Engineer: The target is the glycine cleavage system H protein from Desulforamulus ferrireducens, and the binder is a nanobody. The site pairs acidic helices, thick with glutamate and aspartate, with a strand edge carrying methionines and a lysine. How can one small surface satisfy both? Here are the sequences, each numbered straight along its chain.
Target: MEVKMKKYSKEHQWIEVMGNRGRMGITKFASEQLGNIVYLELPTVGDQTTANEPMTIVESVKSSSDVYSPVSGEVVAVNEELGDAPELLNEDPEGKAWIAEILLDNPVELEDLMTEEEYFDFIK
Starting binder: QVQLVESGGGLVRTGGSLRLSCAASGSLSGSNETKWYRQAPGLQREWIATILSHRPPRYASSVEGRFTGSRENEETVYLYLNNLEPEDTAVYYCEVVDLERNLAYWGQGTQVTVSS

The predicted pose of the binder on its target:
Amino acid sequence: MEVKMKKYSKEHQWIEVMGNRGRMGITKFASEQLGNIVYLELPTVGDQTTANEPMTIVESVKSSSDVYSPVSGEVVAVNEELGDAPELLNEDPEGKAWIAEILLDNPVELEDLMTEEEYFDFIK
Amino acid sequence: QVQLVESGGGLVRTGGSLRLSCAASGSLSGSNETKWYRQAPGLQREWIATILSHRPPRYASSVEGRFTGSRENEETVYLYLNNLEPEDTAVYYCEVVDLERNLAYWGQGTQVTVSS
Repeated sequence: MEVKMKKYSKEHQWIEVMGNRGRMGITKFASEQLGNIVYLELPTVGDQTTANEPMTIVESVKSSSDVYSPVSGEVVAVNEELGDAPELLNEDPEGKAWIAEILLDNPVELEDLMTEEEYFDFIK
Repeated sequence: QVQLVESGGGLVRTGGSLRLSCAASGSLSGSNETKWYRQAPGLQREWIATILSHRPPRYASSVEGRFTGSRENEETVYLYLNNLEPEDTAVYYCEVVDLERNLAYWGQGTQVTVSS
């Protein structure tokens, strides 16, 4: 049975992987913790990411926070809608509000990330 | 197509131990994850362990310290259930996700019954 593989980081990002590409964003838990989101700095296509290092910045009415990359790779697409409508990160953080699509350098890094069940156990 | 078979379930007394196995009938990639779940009658399925190819296993807090997972090869993993209690009674399932092929497989389950 073919599946889209979804993984979660300790820094509250998700990545949904198909083949050697994955779309990433912030989790619903992170969105709720941030409150009303007012700004997302869009990554640039061509940027190199490193697992567990900052790749961009999100701002809420309460604070500014780093968004960490869940994987190492190259940004191959960005969700430009978030430039005009950052509130999507509150409304549908794990769907419409994907931030970047990354071409994975090293798929073994996915084993460092949690499954959905592990993540829900982690945030209890 | 790959089929998974769980085995090793049975009836044991409180405090007993069992070894479950999850075996694939065909080839899997060298990058696969085996997840173990259990489901008691009338309850939601519960994740209990993840056995990885290149990293140590991970466990749910409810079983950590009592259950131990190991990988024999790409197609076969074990789950050792120790210090079993009546609350561990359930059907135990494995799911394998082949990370290279982006495919998932499920077994039919093996019954574990822990008596007082």

Analyst: It needs positive or hydrogen-bonding groups over the acids, and greasy side chains plus backbone pairing along the strand. In the starting model, binder CDR1 and CDR2 cover target E111, D112, E117 and E118, while CDR3 lies along M1 to M5. Nothing here was measured: structures and binding effects alike are computed predictions.

Engineer: Would the variant with L to H at position 52 and L to Y at position 99 hurt the binder's grip on the target?

Analyst: Yes, it is predicted to weaken binding greatly, so the start remains the running best. In CDR2, L52 rests on target E111; in CDR3, L99 covers target M5. The model finds no trustworthy placement for the variant, so contacts can't say which mutation matters more. Both replacements are more polar than leucine, which may suit M5 poorly.

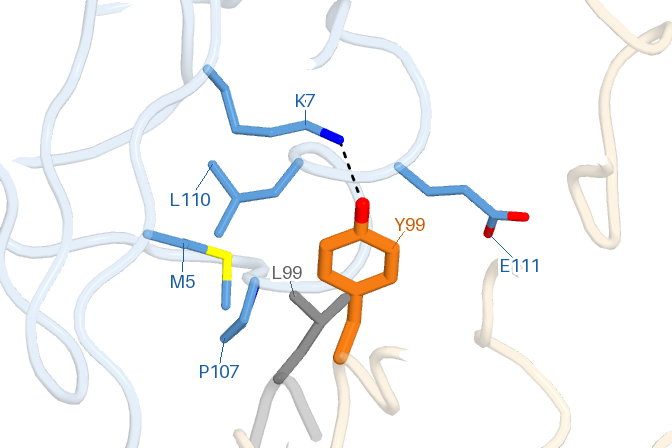
L to Y at position 99, old side chain gray and new one orange, near target M5, K7, L110 and E111 in blue. These views use one predicted model apiece and draw its polar contacts as dashes; a bond that most other predictions lack is treated as absent in the text.

Engineer: I would like to ask whether H to Y at position 54, L to Q at position 99 and L to F at position 103 are bad news for the binding of the binder.

Analyst: Bad news, by a large predicted margin; the running best stays. H54, in CDR2, packs against target V108 and E111 and hydrogen-bonds to E111 through both backbone and side chain. In CDR3, L99 covers M5 and L103 covers M1 and E2. The variant's pose is again unreliable. Polar glutamine is probably a poor replacement for leucine against M5, but the three effects can't be separated.

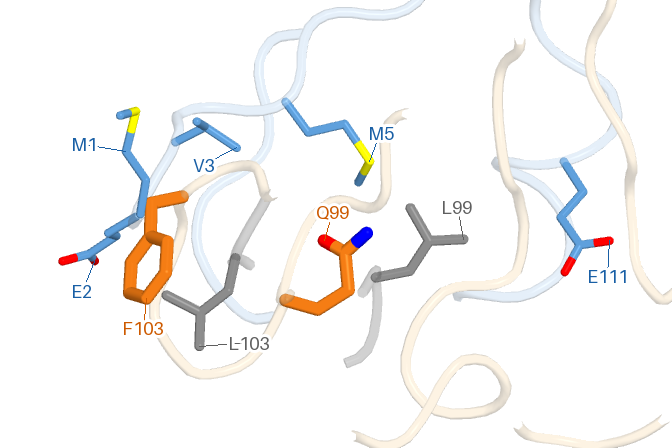
L to Q at position 99 and L to F at position 103, laid onto the earlier design's pose, near target M1, E2, V3 and M5.

Engineer: Say we engineer Y to V at position 59, N to Q at position 102 and A to S at position 104 into the binder. Gain, loss, or no real change in binding?

Analyst: A predicted gain, and all three mutations carry forward. Q102, in CDR3, keeps its backbone pairing with target V3 and its contact with M18, adds M5, and swaps a side-chain hydrogen bond to V3's backbone for one to G19's. Glutamine's extra length probably helps it reach. S104 keeps the backbone pairing with M1 but loses A104's contact with V3. Position 59, in CDR2, has no steady contact either way. Elsewhere, binder W47 and S61 now meet target D121, while Y37 loses its hydrogen bond to E117. No single mutation can claim the gain.

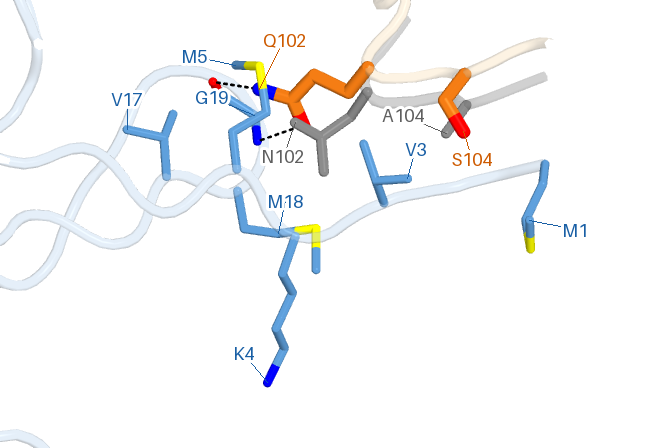
N to Q at position 102 and A to S at position 104, near target V3, M5, M18 and G19.

Engineer: Is it correct to say that the variant with L to T at position 52 and H to R at position 54 outperforms the running best in binding the target?

Analyst: Correct; it is predicted to bind better and becomes the running best. In CDR2, R54 still packs on target V108 and E111, and adds a salt bridge with D112 and a side-chain hydrogen bond to V108's backbone. A positive side chain plausibly suits this acidic patch better than histidine. T52 only grazes E111, where L52 had packed. R55 gives up its own salt bridge with D112, but K35 now has one with E117, and Y37 regains its hydrogen bond there. The two mutations came together, so the credit is shared.

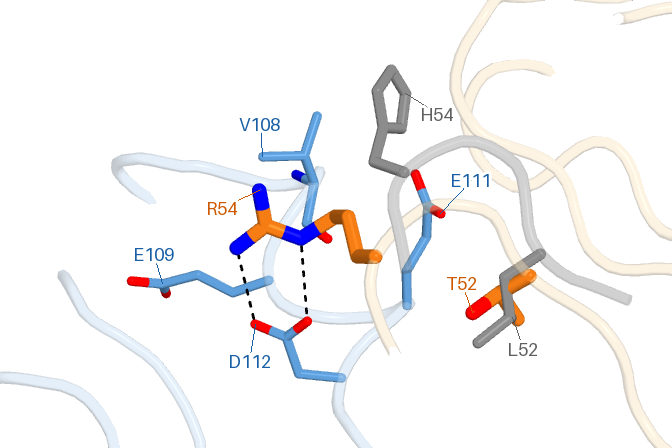
H to R at position 54 and L to T at position 52, near target V108, E109, E111 and D112.

Engineer: Would E to S at position 33, R to T at position 54 and R to Y at position 58 hurt the binder's grip on the target?

Analyst: Yes, a large predicted loss; the running best stands. In CDR1, E33 has a salt bridge with target K7, and S33 touches nothing steadily. T54 keeps E111 and hydrogen-bonds to D112, but the salt bridge and the V108 contacts go. Y58, also in CDR2, packs on E118 and D121, where R58 had packed on E118 with its charge close to target K10. Uncharged serine can't answer K7, a likely part of the loss.

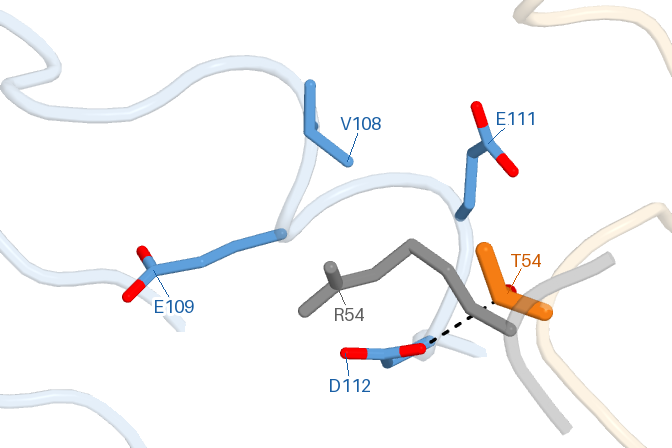
R to T at position 54, near target V108, E109, E111 and D112.

Engineer: I would like to ask whether V to I at position 97, L to Y at position 99 and L to Y at position 103 are bad news for binding.

Analyst: Bad news, a plain predicted loss, so the running best is unchanged. All three sit in CDR3. Y99 actually gains contacts: it keeps target M5 and E111, adds L110 and hydrogen-bonds to K7. Y103, however, loses M1 and E2 altogether, and I97 just brushes M5. Tyrosine's larger, more polar side chain may not fit where L103 lay.

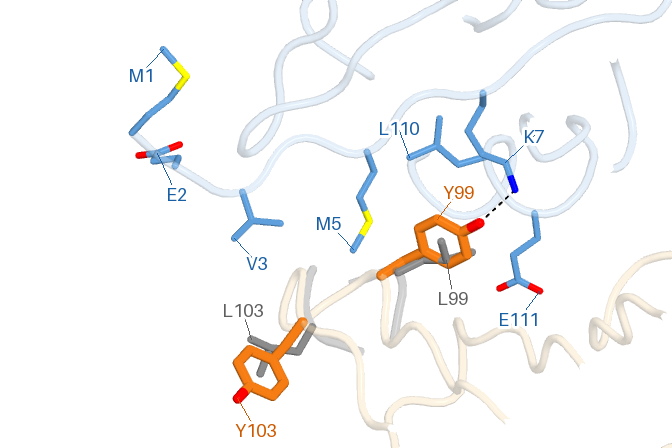
L to Y at positions 99 and 103, near target M1, E2, M5, K7, L110 and E111.

Engineer: Say we put T to I at position 50 and S to L at position 104. Gain, loss, or no real change?

Analyst: A predicted loss; neither is kept. T50, in CDR2, packs on target E118, but I50 makes only marginal contact with E118 and T115. In CDR3, L104 loses the backbone pairing with M1, and neighboring L103 loses E2. Leucine's bulk in place of small serine may disturb that pairing, though I50 could share the blame.

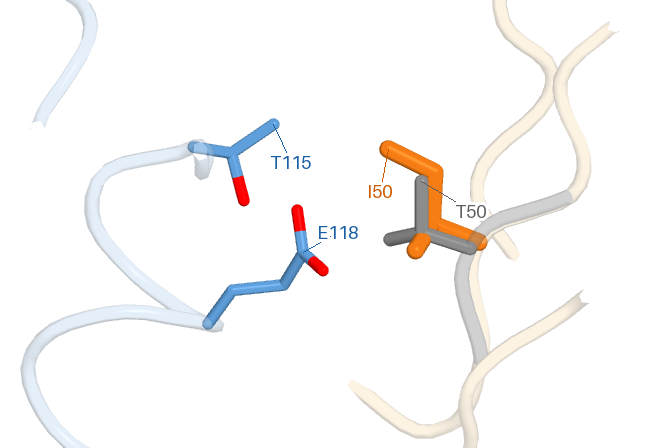
T to I at position 50, near target T115 and E118.

Engineer: Is it correct to say that S to V at position 53, R to S at position 55 and S to F at position 104 together outperform the running best?

Analyst: Incorrect; the variant is predicted to underperform, and the running best holds. In CDR2, R55 has a salt bridge with target E118 and side-chain hydrogen bonds to the backbone of E111 and L113; S55 has just a hydrogen bond to D112. V53 bonds to E111 through its backbone, where S53 used its side chain. F104 gains V3 but loses the pairing with M1, perhaps again because of bulk. The salt bridges from K35 to E117 and R54 to D112 also vanish, despite new contacts from T50 and T52.

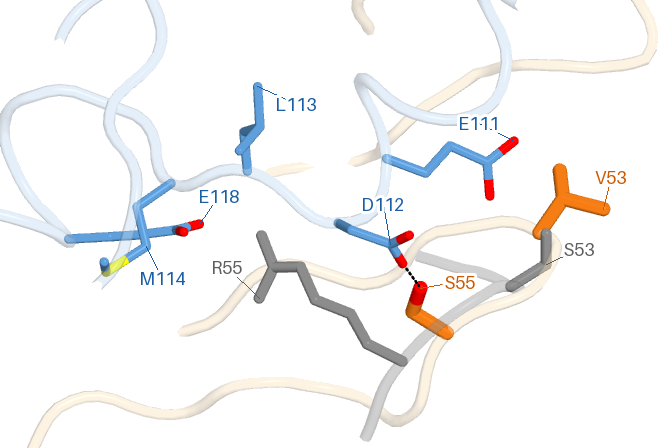
R to S at position 55 and S to V at position 53, near target E111, D112, L113 and E118.

Engineer: Would V to P at position 97, L to M at position 99 and L to F at position 103 hurt the binder's grip?

Analyst: Yes, with a large predicted loss, so nothing changes in the running best. M99 holds target M5 but drops E111. F103 loses M1 and E2, and P97 loses its faint touch on V3 and M5. Q102's backbone pairing with V3 goes too. New contacts from N32 to E111 don't make up for this in the prediction. Phenylalanine may simply be too large for L103's place.

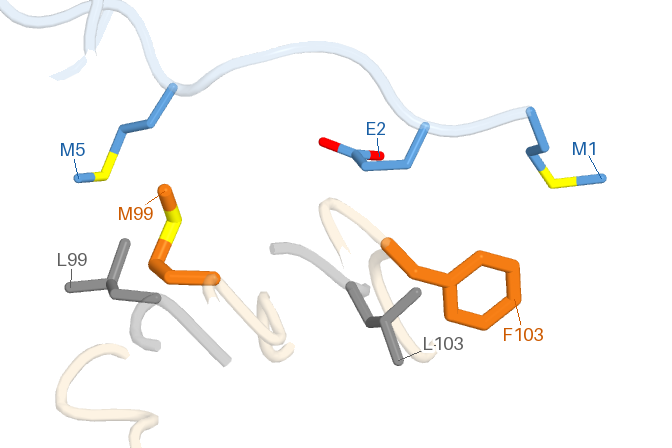
L to M at position 99 and L to F at position 103, with the old binder laid onto the new pose, near target M1, E2 and M5.

Engineer: I would like to ask whether S to F at position 31, V to Y at position 59 and Q to L at position 102 are bad news.

Analyst: Bad news, and strongly so in the prediction; the running best stays. S31, in CDR1, hydrogen-bonds to target E111, V59 only skims D121, and Q102 holds V3, M5 and G19. The variant's placement is too uncertain to read new contacts. Leucine can't replace Q102's side-chain hydrogen bond to G19's backbone, which may contribute.

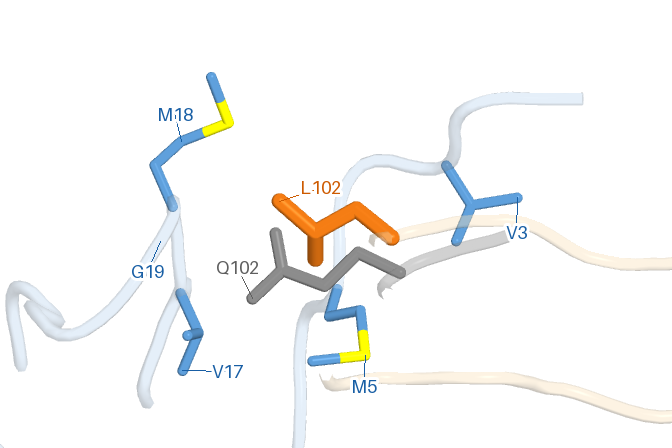
Q to L at position 102, laid onto the earlier design's pose, near target V3, M5, V17, M18 and G19.

Engineer: Say we engineer S to P at position 53, R to F at position 55 and V to T at position 97. Gain, loss, or no real change?

Analyst: No real change is predicted, and the running best is retained. F55 packs on target E111 and D112 but loses R55's salt bridge with E118 and its hydrogen bonds. P53 packs on E111, and T97 barely meets V3. The salt bridges of K35 and R54 disappear, while T50 gains a hydrogen bond to E118 and T52 packs on E111. These contacts don't clearly explain why the balance comes out even.

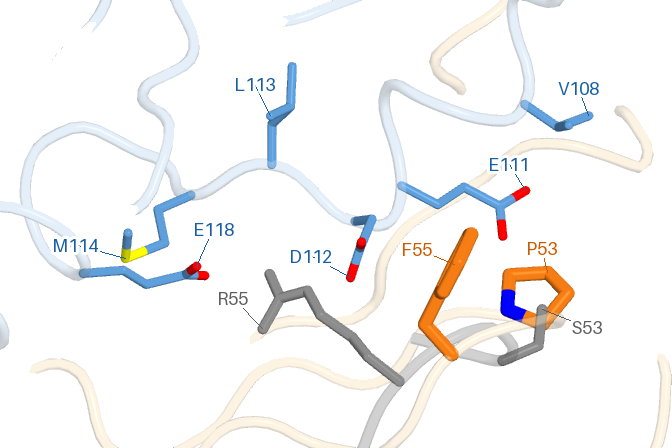
R to F at position 55 and S to P at position 53, near target E111, D112, L113 and E118.

Engineer: Is it correct to say that E to D at position 33, R to Y at position 54 and L to I at position 99 outperform the running best?

Analyst: Incorrect; the variant is predicted to do far worse, and is dropped. D33 keeps the salt bridge with target K7 but comes close to E111, where like charges probably repel. Y54 still packs on V108 and E111 but loses the salt bridge with D112. I99 keeps M5 and loses E111. Any of the three could contribute.

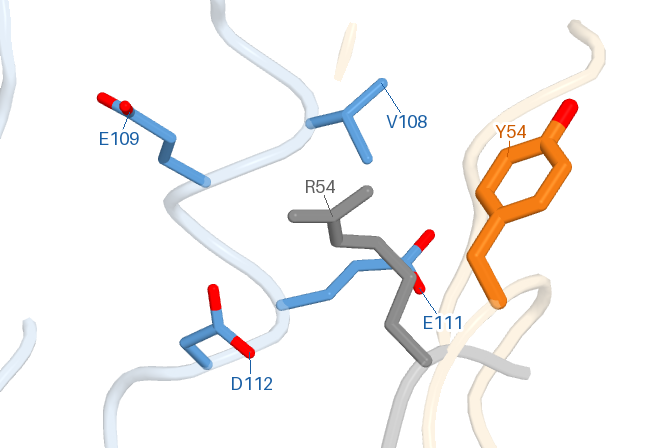
R to Y at position 54, near target V108, E109, E111 and D112.

Engineer: Would E to D at position 33, R to K at position 54 and R to P at position 55 hurt the grip?

Analyst: Yes, a large loss is predicted, and the running best remains. Lysine keeps the positive charge at 54, but proline removes the one at 55, which had faced target E118. No dependable pose emerges, so the contacts can't assign the cause.

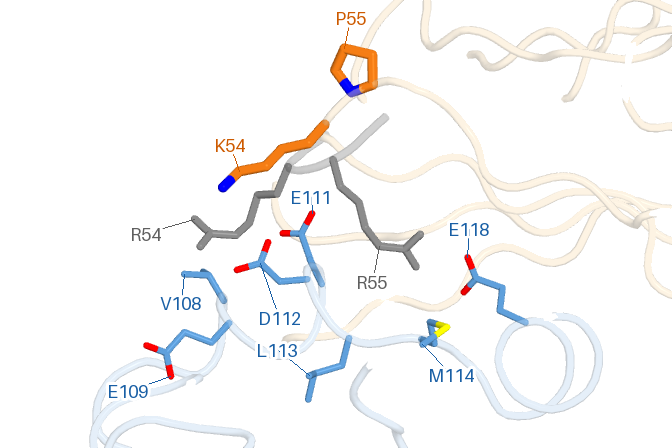
R to K at position 54 and R to P at position 55, laid onto the earlier design's pose, near target V108, E111, D112 and E118.

Engineer: I would like to ask whether S to I at position 31, R to H at position 54 and V to Y at position 59 are bad news.

Analyst: Neither good nor bad: predicted binding is about level, and the running best is kept. I31 packs on target P107, V108 and E111. H54 holds V108 and E111 but lacks the salt bridge with D112. Y59 still only skims D121. The greasy contact from I31 may offset the lost charge pair.

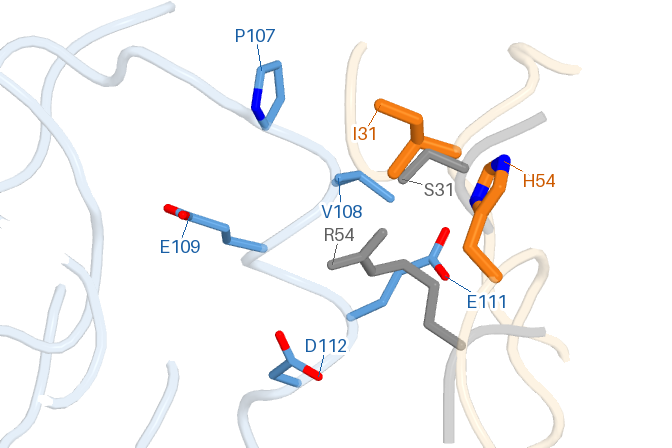
R to H at position 54 and S to I at position 31, near target P107, V108, E111 and D112.

Engineer: Say we combine R to H at position 54 with Q to N at position 102. Gain, loss, or no real change?

Analyst: A predicted loss; the running best stays. H54 makes the same contacts as in the previous variant. N102 keeps the backbone pairing with target V3 but loses M5 and G19, probably because its side chain is shorter. That points toward position 102, without isolating it.

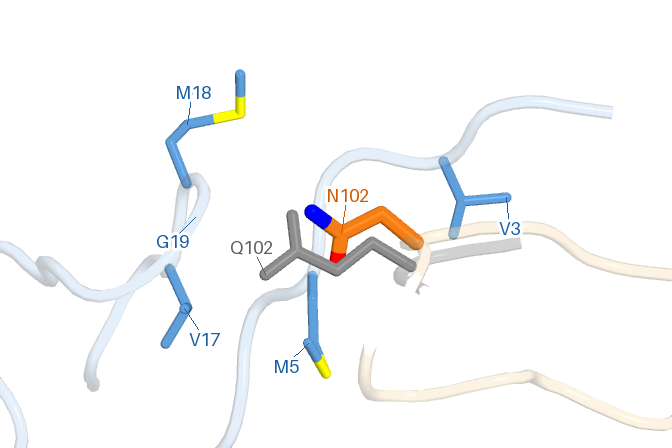
Q to N at position 102, near target V3, M5, V17, M18 and G19.

Engineer: Is it correct to say that R to N at position 55 and Q to F at position 102 outperform the running best?

Analyst: Incorrect; it is predicted to underperform, so both are left out. F102 packs on target M5, V17 and G19 and keeps the pairing with V3, but has no polar side chain to bond G19's backbone, a possible cost. N55 hydrogen-bonds to D112 and E111's backbone, without the salt bridge to E118. S104 also loses its pairing with M1.

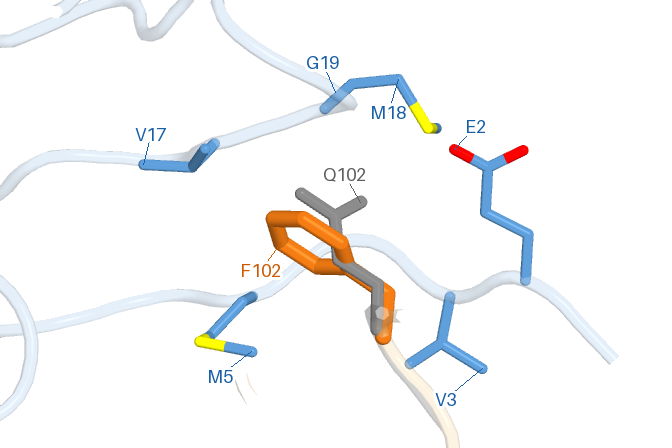
Q to F at position 102, near target V3, M5, V17 and G19.

Engineer: Would S to R at position 31, K to L at position 35 and L to Y at position 103 hurt the grip?

Analyst: Yes, a large predicted loss; the running best is untouched. K35, in CDR1, packs on target T115 and has a salt bridge with E117. Leucine has no charge to offer E117, which may matter, but the pose is unreliable and the other two mutations may share the blame.

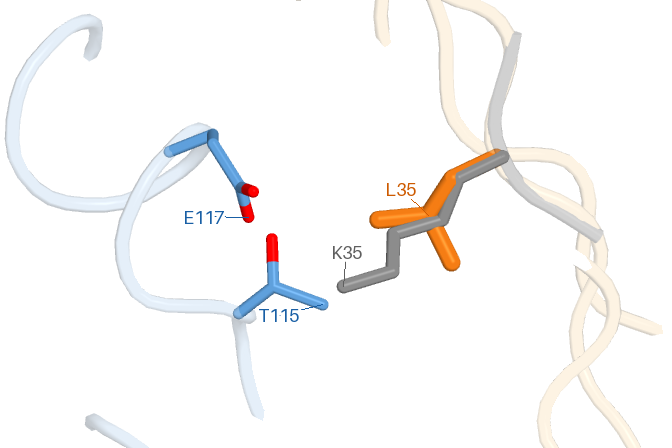
K to L at position 35, laid onto the earlier design's pose, near target T115 and E117.

Engineer: I would like to ask whether N to L at position 32, S to R at position 53 and R to N at position 58 are bad news.

Analyst: Good news: a predicted gain, and the variant becomes the running best. N58 hydrogen-bonds to target E118, where R58 had packed with its charge near K10; easing that repulsion may help. R53 bonds to E111 through its backbone, not its new side chain, and L32 barely meets E111, as N32 did. T52 now packs on E111 and hydrogen-bonds to its backbone. The three mutations aren't separated.

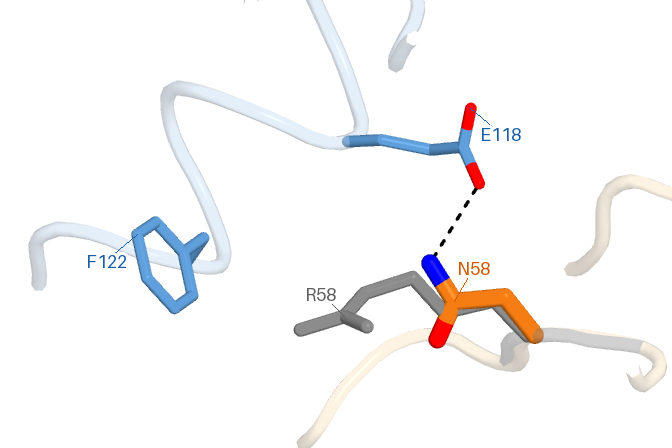
R to N at position 58, near target E118 and F122.

Engineer: Which design is best overall, and what does this target want from a binder?

Analyst: This running best is the overall best, predicted to bind far better than the start.
Final binder: QVQLVESGGGLVRTGGSLRLSCAASGSLSGSLETKWYRQAPGLQREWIATITRRRPPNVASSVEGRFTGSRENEETVYLYLNNLEPEDTAVYYCEVVDLERQLSYWGQGTQVTVSS

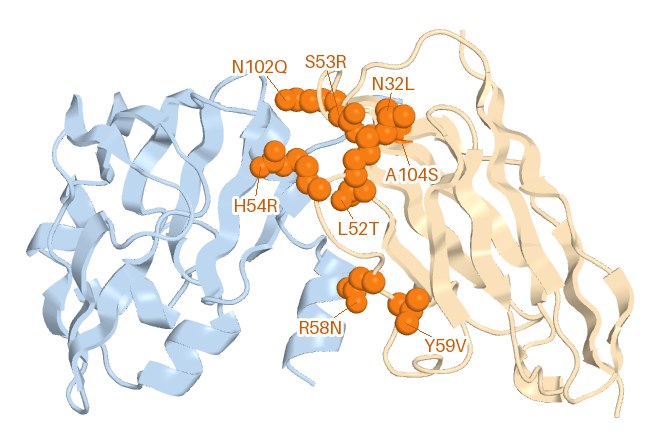
The whole final complex, target pale blue and binder pale orange, with side chains that differ from the start as orange spheres.

Analyst: Over the acidic helices, the predictions favor arginine at 54, facing D112 and V108. Histidine there is tolerated in one combination; threonine, tyrosine and lysine appear only in much weaker variants. K35 and R55 answer E117 and E118, though phenylalanine at 55 came out level in one combination. At 58, hydrogen-bonding asparagine looks better than arginine, and E33 is best left to pair with K7.

Along the strand, the predictions favor leucine at 99 and 103, glutamine at 102, and small serine at 104, whose backbone pairs with M1. Every variant that changes one of these from the running best scores worse, always alongside other mutations. So avoid bulk at 103 and 104, a shorter or purely greasy side chain at 102, and the loss of several charge pairs at once.